Student: The target is an HPt domain-containing protein from Bacteroidota.

Target sequence: MEHYKHINVELLNEVVDGSKELIRDLAEMFFNQAPIFSLQLDELNSKKDFVALGKLAHKIKGSVSTLGMDKIASKMKELETIAKQGLDQEKYPELIQYFKTTSKDAMVELNDLLKRL

Starting minibinder: SEEEDEAAERLIRRLEILGRIIRNLRFNSEDPPSPSGVDPDDQIEYLKEFMVYLVRKNPPNPEIREAIIEAIKEL

Structure prediction before any mutation:
Amino acid sequence: MEHYKHINVELLNEVVDGSKELIRDLAEMFFNQAPIFSLQLDELNSKKDFVALGKLAHKIKGSVSTLGMDKIASKMKELETIAKQGLDQEKYPELIQYFKTTSKDAMVELNDLLKRL
Amino acid sequence: SEEEDEAAERLIRRLEILGRIIRNLRFNSEDPPSPSGVDPDDQIEYLKEFMVYLVRKNPPNPEIREAIIEAIKEL
Repeated sequence: MEHYKHINVELLNEVVDGSKELIRDLAEMFFNQAPIFSLQLDELNSKKDFVALGKLAHKIKGSVSTLGMDKIASKMKELETIAKQGLDQEKYPELIQYFKTTSKDAMVELNDLLKRL
Repeated sequence: SEEEDEAAERLIRRLEILGRIIRNLRFNSEDPPSPSGVDPDDQIEYLKEFMVYLVRKNPPNPEIREAIIEAIKEL
């Protein structure tokens, strides 16, 4: 069944009002965005542009929460909060790595969901 | 052509669904508390970005496209 680790399918269906075609399009948009987000997170952290890092984390939070990825959304909320204040900078690499690794796992789940539509 | 008209109809229906979802998110966020850890405004901004993505993926003629994108900004 569709019991995924990273994706709340019930929430995703609510977002698209049960439309399978919208799920395919929304997943495709995320497939395109996630690798770009990963590169941007690394770049902004390496440049120590923490205001921009927090703003990017905010944008990613909106993306993943809409897709039903509540655990990733919580980590991006944490990154947004501390980066905007320049606090706890030693945590930024692990929060970024969490996104990079977990978004890939979520994309595998999304692809499996698309096969079952 | 018939193919362009059918594609435009499918696009409009998808945008109408998403527009209703956005309006519902705004209605609920004004009265009940926001969901824990999730800001409806963040979801609305992403859904508007998704609507623009859909328009650009299968764009209607340029004049209609820009009118639709302008309307999305006002959601």

All structures here are modeled, so every effect on binding is a prediction rather than a measurement.

The first step makes R14→Y and I17→Q in the binder's first helix. What happens?

Tutor: The predicted effect is positive, and this becomes the current lead. R14 packs against target E21 and L22 and forms salt bridges with E21 and D25. Tyrosine gives up the charge pairing but lies against all of these residues, hydrogen bonding to D25 and the E21 backbone. Binder position 17 only grazes the target before and after. The ring's broader fit is a plausible cause, though this step cannot separate the substitutions.

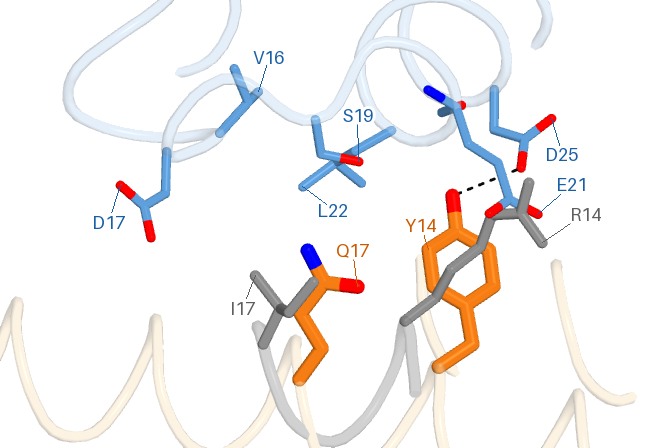
R14→Y and I17→Q near target V16, E21, L22 and D25, with old side chains gray, new ones orange and target residues blue. Dashes in these pictures mark polar contacts in a single prediction; some don't hold up in repeat predictions, and the text doesn't count them.

Student: What about Y14→W and I21→F, with L47→F in the second helix?

Tutor: That design is a far poorer predicted binder, so the current lead stays. Tryptophan keeps only the contact with target L22, losing tyrosine's hydrogen bonds. F21 meets target V15 as isoleucine does, and F47 reaches V15 while still touching target T66. Losing the tyrosine hydroxyl may matter, but any of the larger rings could contribute.

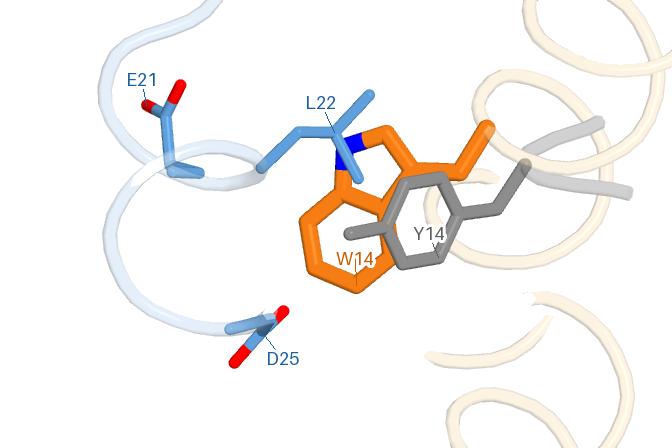
Y14→W beside target E21, L22 and D25.

Student: How does L54→I, in the second helix, fare?

Tutor: It is expected to help and is carried forward. Leucine hardly reaches target D25, whereas isoleucine rests against it. Branching closer to the backbone seems to suit this spot, even though binder Y14 loses its hydrogen bond to the target's E21 backbone.

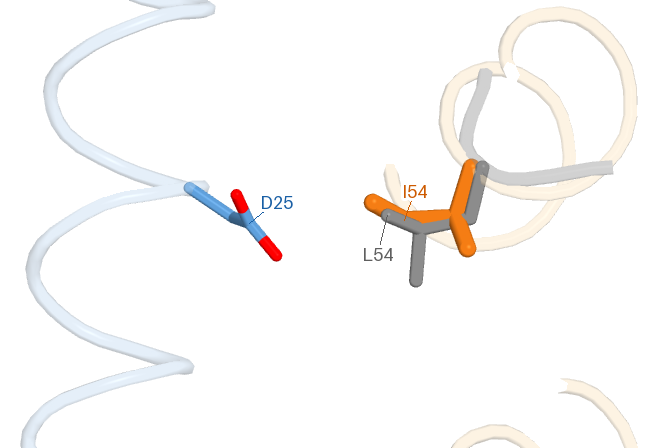
L54→I beside target D25.

Student: And Y14→R on its own?

Tutor: The design is predicted to bind much more weakly, so Y14 stays. Arginine restores the salt bridges to target E21 and D25, but binder positions 14 and 54 both stop packing against D25. This isolates the value of tyrosine. Beside these acidic residues, a ring with a hydroxyl apparently offers more than an opposite charge.

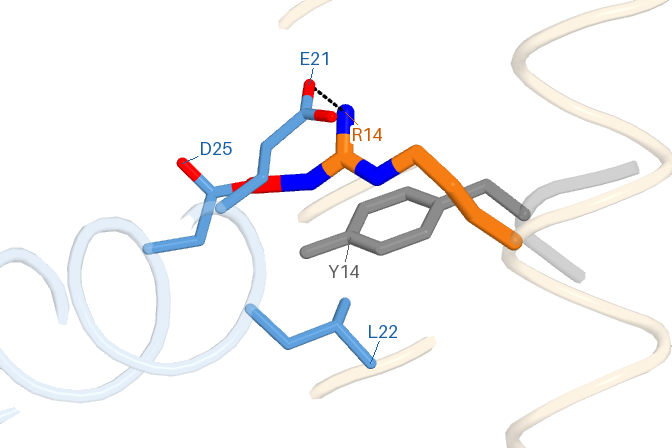
Y14→R beside target E21, L22 and D25.

Student: What follows from I21→Q, plus Q43→T and K57→Y in the second helix?

Tutor: The predicted effect is strongly negative, and none is kept. Q21 lacks isoleucine's hydrophobic packing against target V15 and V16. Y57 loses lysine's salt bridges to target D25 and E28 and finds no stable replacement. T43 trades target S65 for V15 and T66. Any of these changes could share the blame.

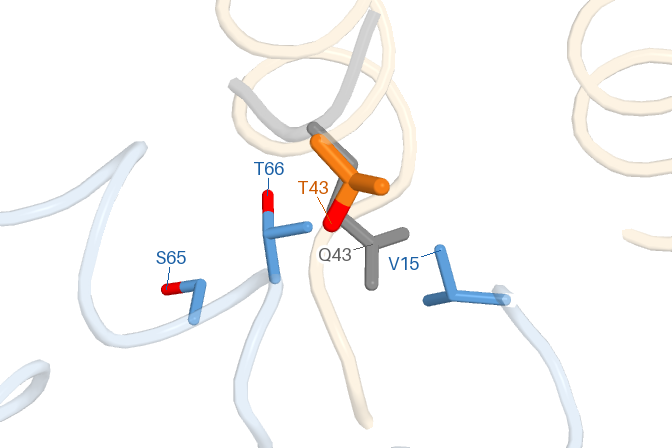
Q43→T among target V15, S65 and T66.

Student: Suppose the step is L18→H in the first helix, with Q43→E and K57→Q.

Tutor: That is expected to hurt greatly, leaving the current lead in place. The complex cannot be modeled with confidence, so the new contacts are unknown. In the lead, L18 touches target L22, Q43 touches target S65, and K57 pairs with target D25 and E28. Replacing a hydrophobic contact and removing a complementary charge could both be costly.

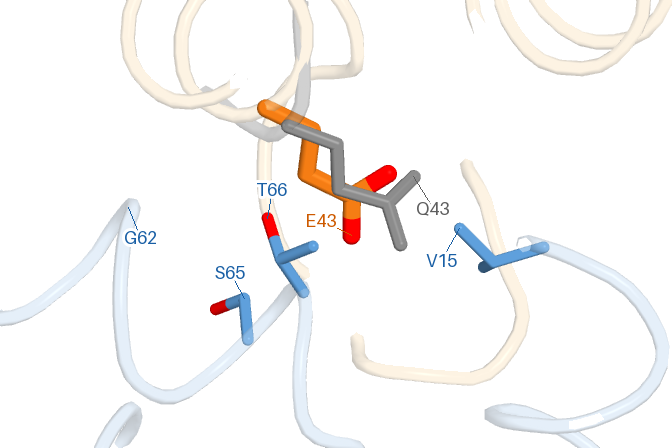
Q43→E near target V15, G62, S65 and T66.

Student: What does Y14→R do alongside E45→S and E49→A in the second helix?

Tutor: The result is a much poorer predicted binder and is dropped. R14 holds only a salt bridge to target D25. S45 loses glutamate's hydrogen bond to target H58. A49 gives up a salt bridge to target K59 and a hydrogen bond to Q33, and only brushes M29. Since Y14→R is unfavorable alone, the cost of shortening the glutamates is unclear.

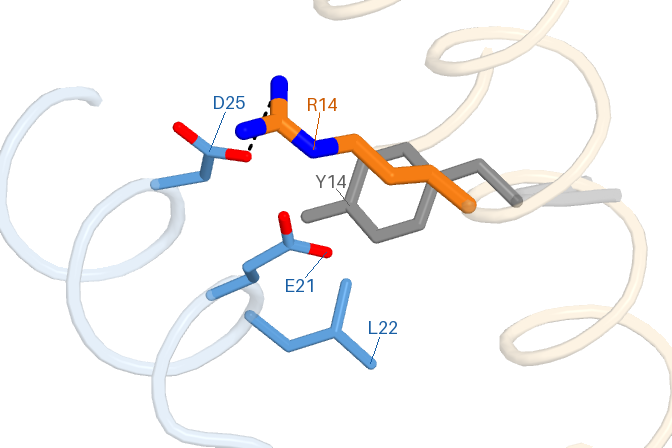
Y14→R with target E21, L22 and D25.

Student: How about E2→A in the first helix, D39→Y in the loop after it, and E66→Q in the third helix?

Tutor: This design is predicted to bind more tightly, and all three substitutions enter the current lead. D39 has no lasting target contact, but tyrosine lies against target K61, A73 and K77, and its backbone hydrogen bonds to S65. Lysine's long hydrocarbon stem makes a good surface for a ring. Nearby, binder S36 gains a hydrogen bond to target S74, and the G37 backbone bonds to target S65 and S74. Binder positions 2 and 66 stay off the interface, making Y39 the likeliest contributor, although it is not isolated.

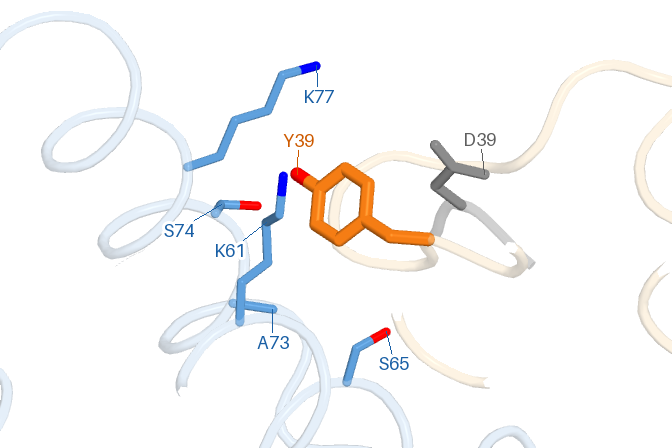
D39→Y among target K61, S65, A73, S74 and K77.

Student: With that loop in place, what is the effect of Y14→R?

Tutor: The predicted effect is again strongly negative, and tyrosine remains. Arginine forms a salt bridge to target D25 but lacks the ring's packing on E21, L22 and D25. The hydrogen bonds from binder S36 and G37 disappear too, suggesting that a change here can alter how the loop sits.

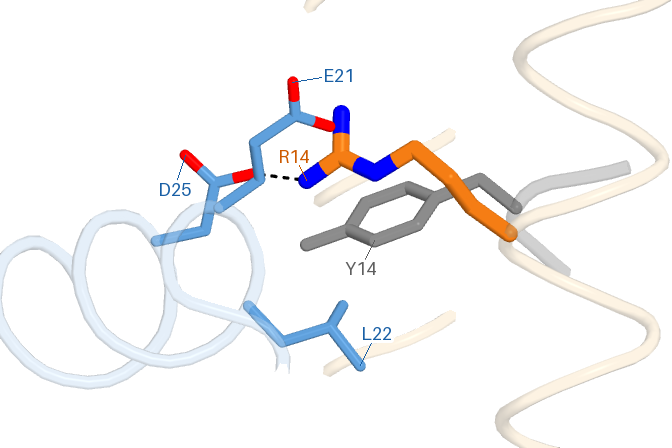
Y14→R next to target E21, L22 and D25.

Student: And D42→S in the second helix, with I64→K in the third?

Tutor: The pair is expected to hurt and is not kept. Serine still touches target K61 and hydrogen bonds to it and to H58, but aspartate's salt bridge to K61 is gone, as are the bonds from binder S36 and G37. Charge pairing may be worth more here. Binder position 64 has no stable target contact either way, though lysine could affect the fold.

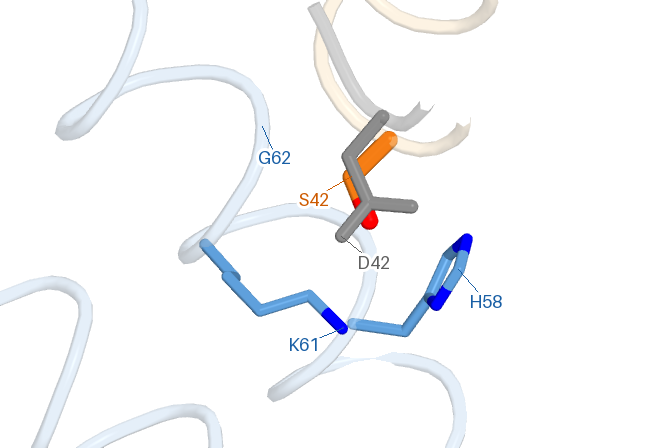
D42→S near target H58, K61 and G62.

Student: What if Y14→R comes with E49→D?

Tutor: Predicted binding is much weaker, so the current lead holds. R14 pairs with target E21 and D25 but no longer packs against L22 or D25. D49 keeps the negative charge, yet being a carbon shorter, it scarcely reaches target M29 and K59 and loses the salt bridge. Its share cannot be separated from arginine's.

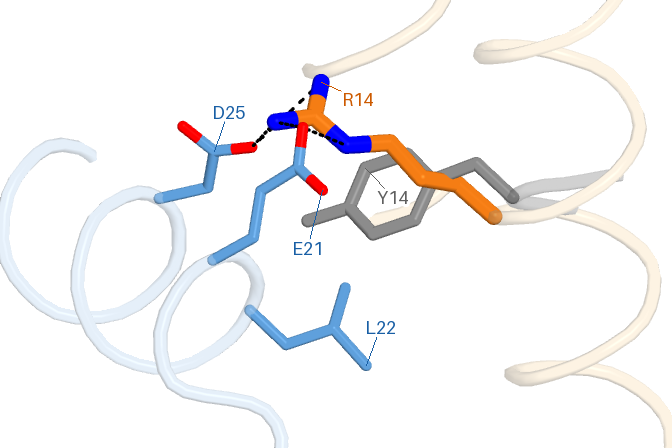
Y14→R alongside target E21, L22 and D25.

Student: How do Q43→L, Y46→G and Y53→F, all in the second helix, turn out?

Tutor: They make a far poorer predicted binder and are discarded. Y46 lies across target M29, G62, S63 and T66, hydrogen bonding to Q33 and S63. Glycine, with no side chain, leaves that surface nearly bare. L43 touches target V15 and S65 but loses glutamine's hydrogen bonds to S65. F53 keeps target M29 and adds E28. Removing Y46 looks the most damaging, though that is an inference.

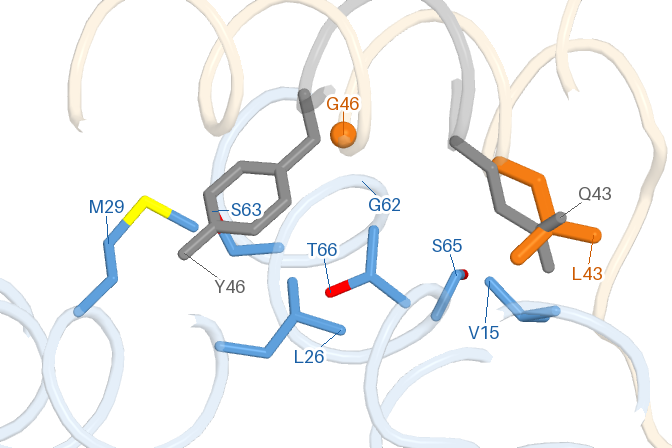
Y46→G and Q43→L near target V15, M29, G62, S63, S65 and T66.

Student: What about Q43→L with E45→D?

Tutor: These are expected to hurt badly, and neither carries forward. Leucine packs against target V15, S65 and T66, but its side chain cannot hydrogen bond. The shorter D45 loses the bond to target H58, and binder S36 and G37 lose theirs as well. Extra hydrophobic contact does not seem to replace this polar network.

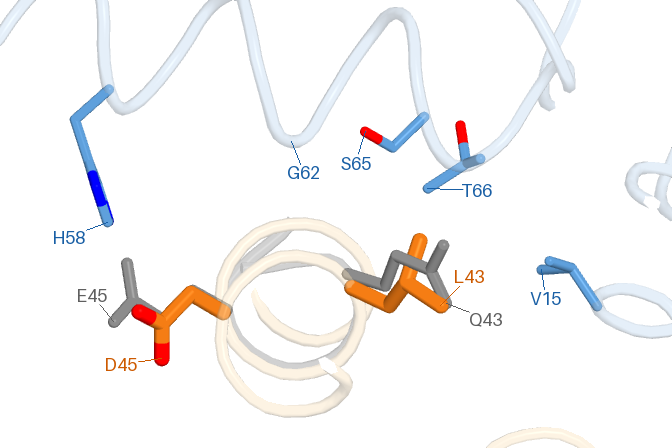
Q43→L and E45→D near target V15, H58, S65 and T66.

Student: What happens with Y39→M and L47→K?

Tutor: The predicted effect is large and negative, so the current lead stands. Methionine finds no stable hold where tyrosine meets target K61, A73 and K77. K47 keeps target T66 and adds V15, but brings a charge beside that hydrophobic side chain. Binder Y14, L18 and I21 also lose contacts. Either substitution could be responsible.

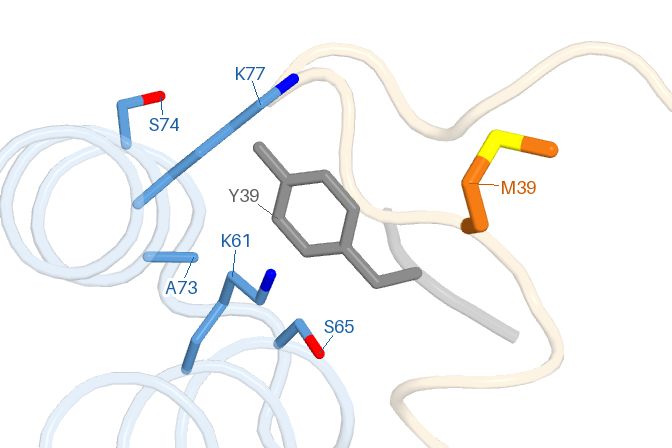
Y39→M among target K61, S65, A73, S74 and K77.

Student: And F50→A, in the second helix?

Tutor: Predicted binding is about unchanged, and the current lead keeps F50. Phenylalanine touches target L22, D25, L26 and M29, while alanine reaches only M29. Binder Y14 gains hydrogen bonds to the target's E21 and L22 backbone, which might compensate, though bonds to target S65 are lost. A residue with extensive contacts is not necessarily essential.

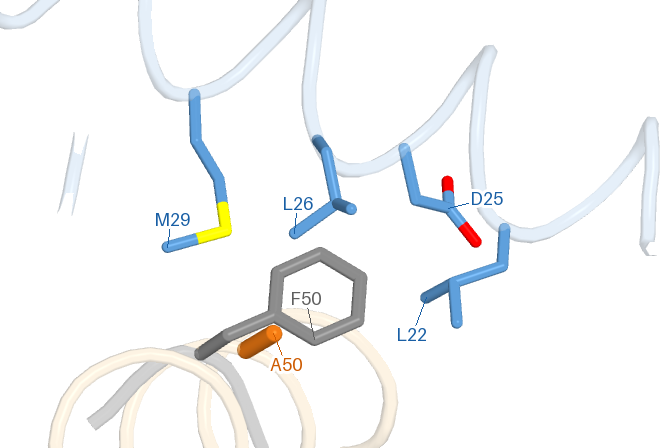
F50→A beside target L22, D25, L26 and M29.

Student: What does R10→G do in the first helix?

Tutor: It gives a poorer predicted binder, so R10 stays. Neither residue holds a contact with the target, so the interface offers no explanation. Glycine's flexibility may destabilize the helix that carries binder Y14.

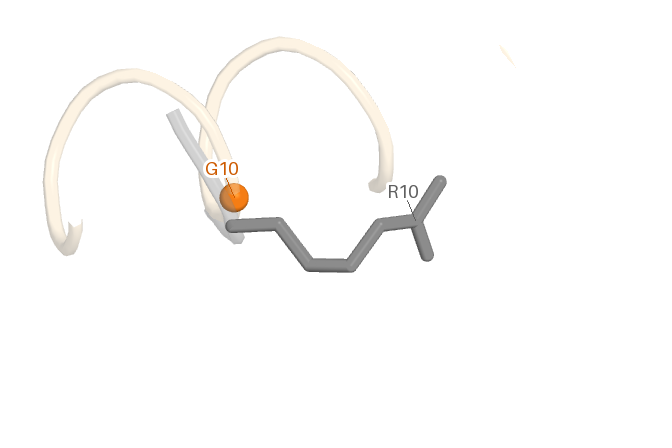
R10→G, with no target residue close enough to draw.

Student: How about Y14→W with I21→K?

Tutor: The design is predicted to bind far more weakly and is set aside. The binder shifts on the target. W14 packs against target V16 and L22 and hydrogen bonds to the V15 backbone, leaving E21 and D25. K21 loses isoleucine's contact with target V16 and only skims target E14. A bulkier ring, a charge at a hydrophobic contact, or both may drive the shift.

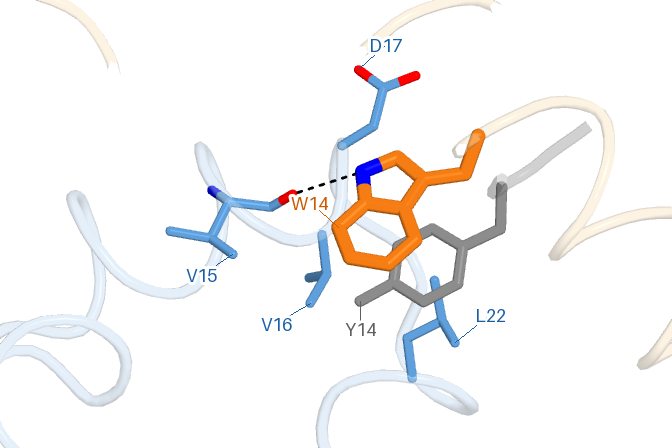
Y14→W near target V15, V16, D17 and L22, with the old binder laid onto the new pose.

Student: Which design is best overall?

Tutor: The lead from step eight, a far better predicted binder than the start, with a confidently modeled interface. It carries E2→A, R14→Y, I17→Q, D39→Y, L54→I and E66→Q.

Final sequence: SAEEDEAAERLIRYLEQLGRIIRNLRFNSEDPPSPSGVYPDDQIEYLKEFMVYIVRKNPPNPEIRQAIIEAIKEL

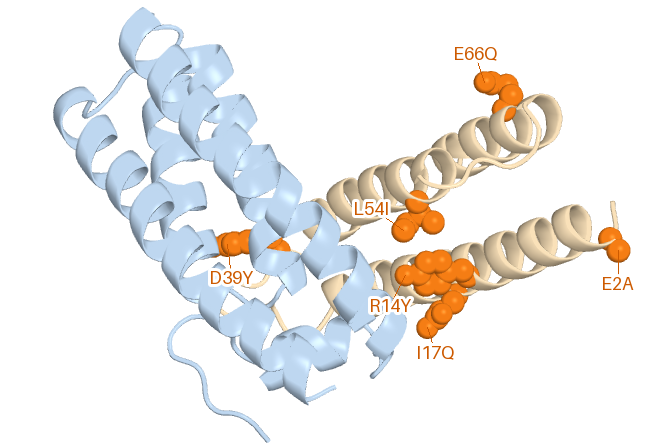
The final complex, with the target pale blue, the binder pale orange and side chains that differ from the start as orange spheres.

Student: What does this target want from a binder?

Tutor: The predictions most clearly favor tyrosine at binder position 14, against target E21, L22 and D25, and isoleucine over leucine at 54, also against D25. Single substitutions support both.

The other interface preferences come from combined substitutions and are less certain. The predictions favor a loop tyrosine at 39 against target K61, A73 and K77, and another tyrosine at 46 across target M29, G62, S63 and T66. Aliphatic side chains suit 18, 21 and 47, facing target L22, V16 and T66, while glutamine at 43 hydrogen bonds to target S65. Binder D42, E45, E49 and K57 supply the charge and reach for target K61, H58, K59 and E28, respectively. Position 50 tolerates alanine.

The predictions argue against arginine at 14, despite its salt bridges, and glycine at 10. More tentatively, they disfavor tryptophan at 14, glycine at 46, shorter side chains at 45 and 49, and polar or charged residues at the aliphatic positions.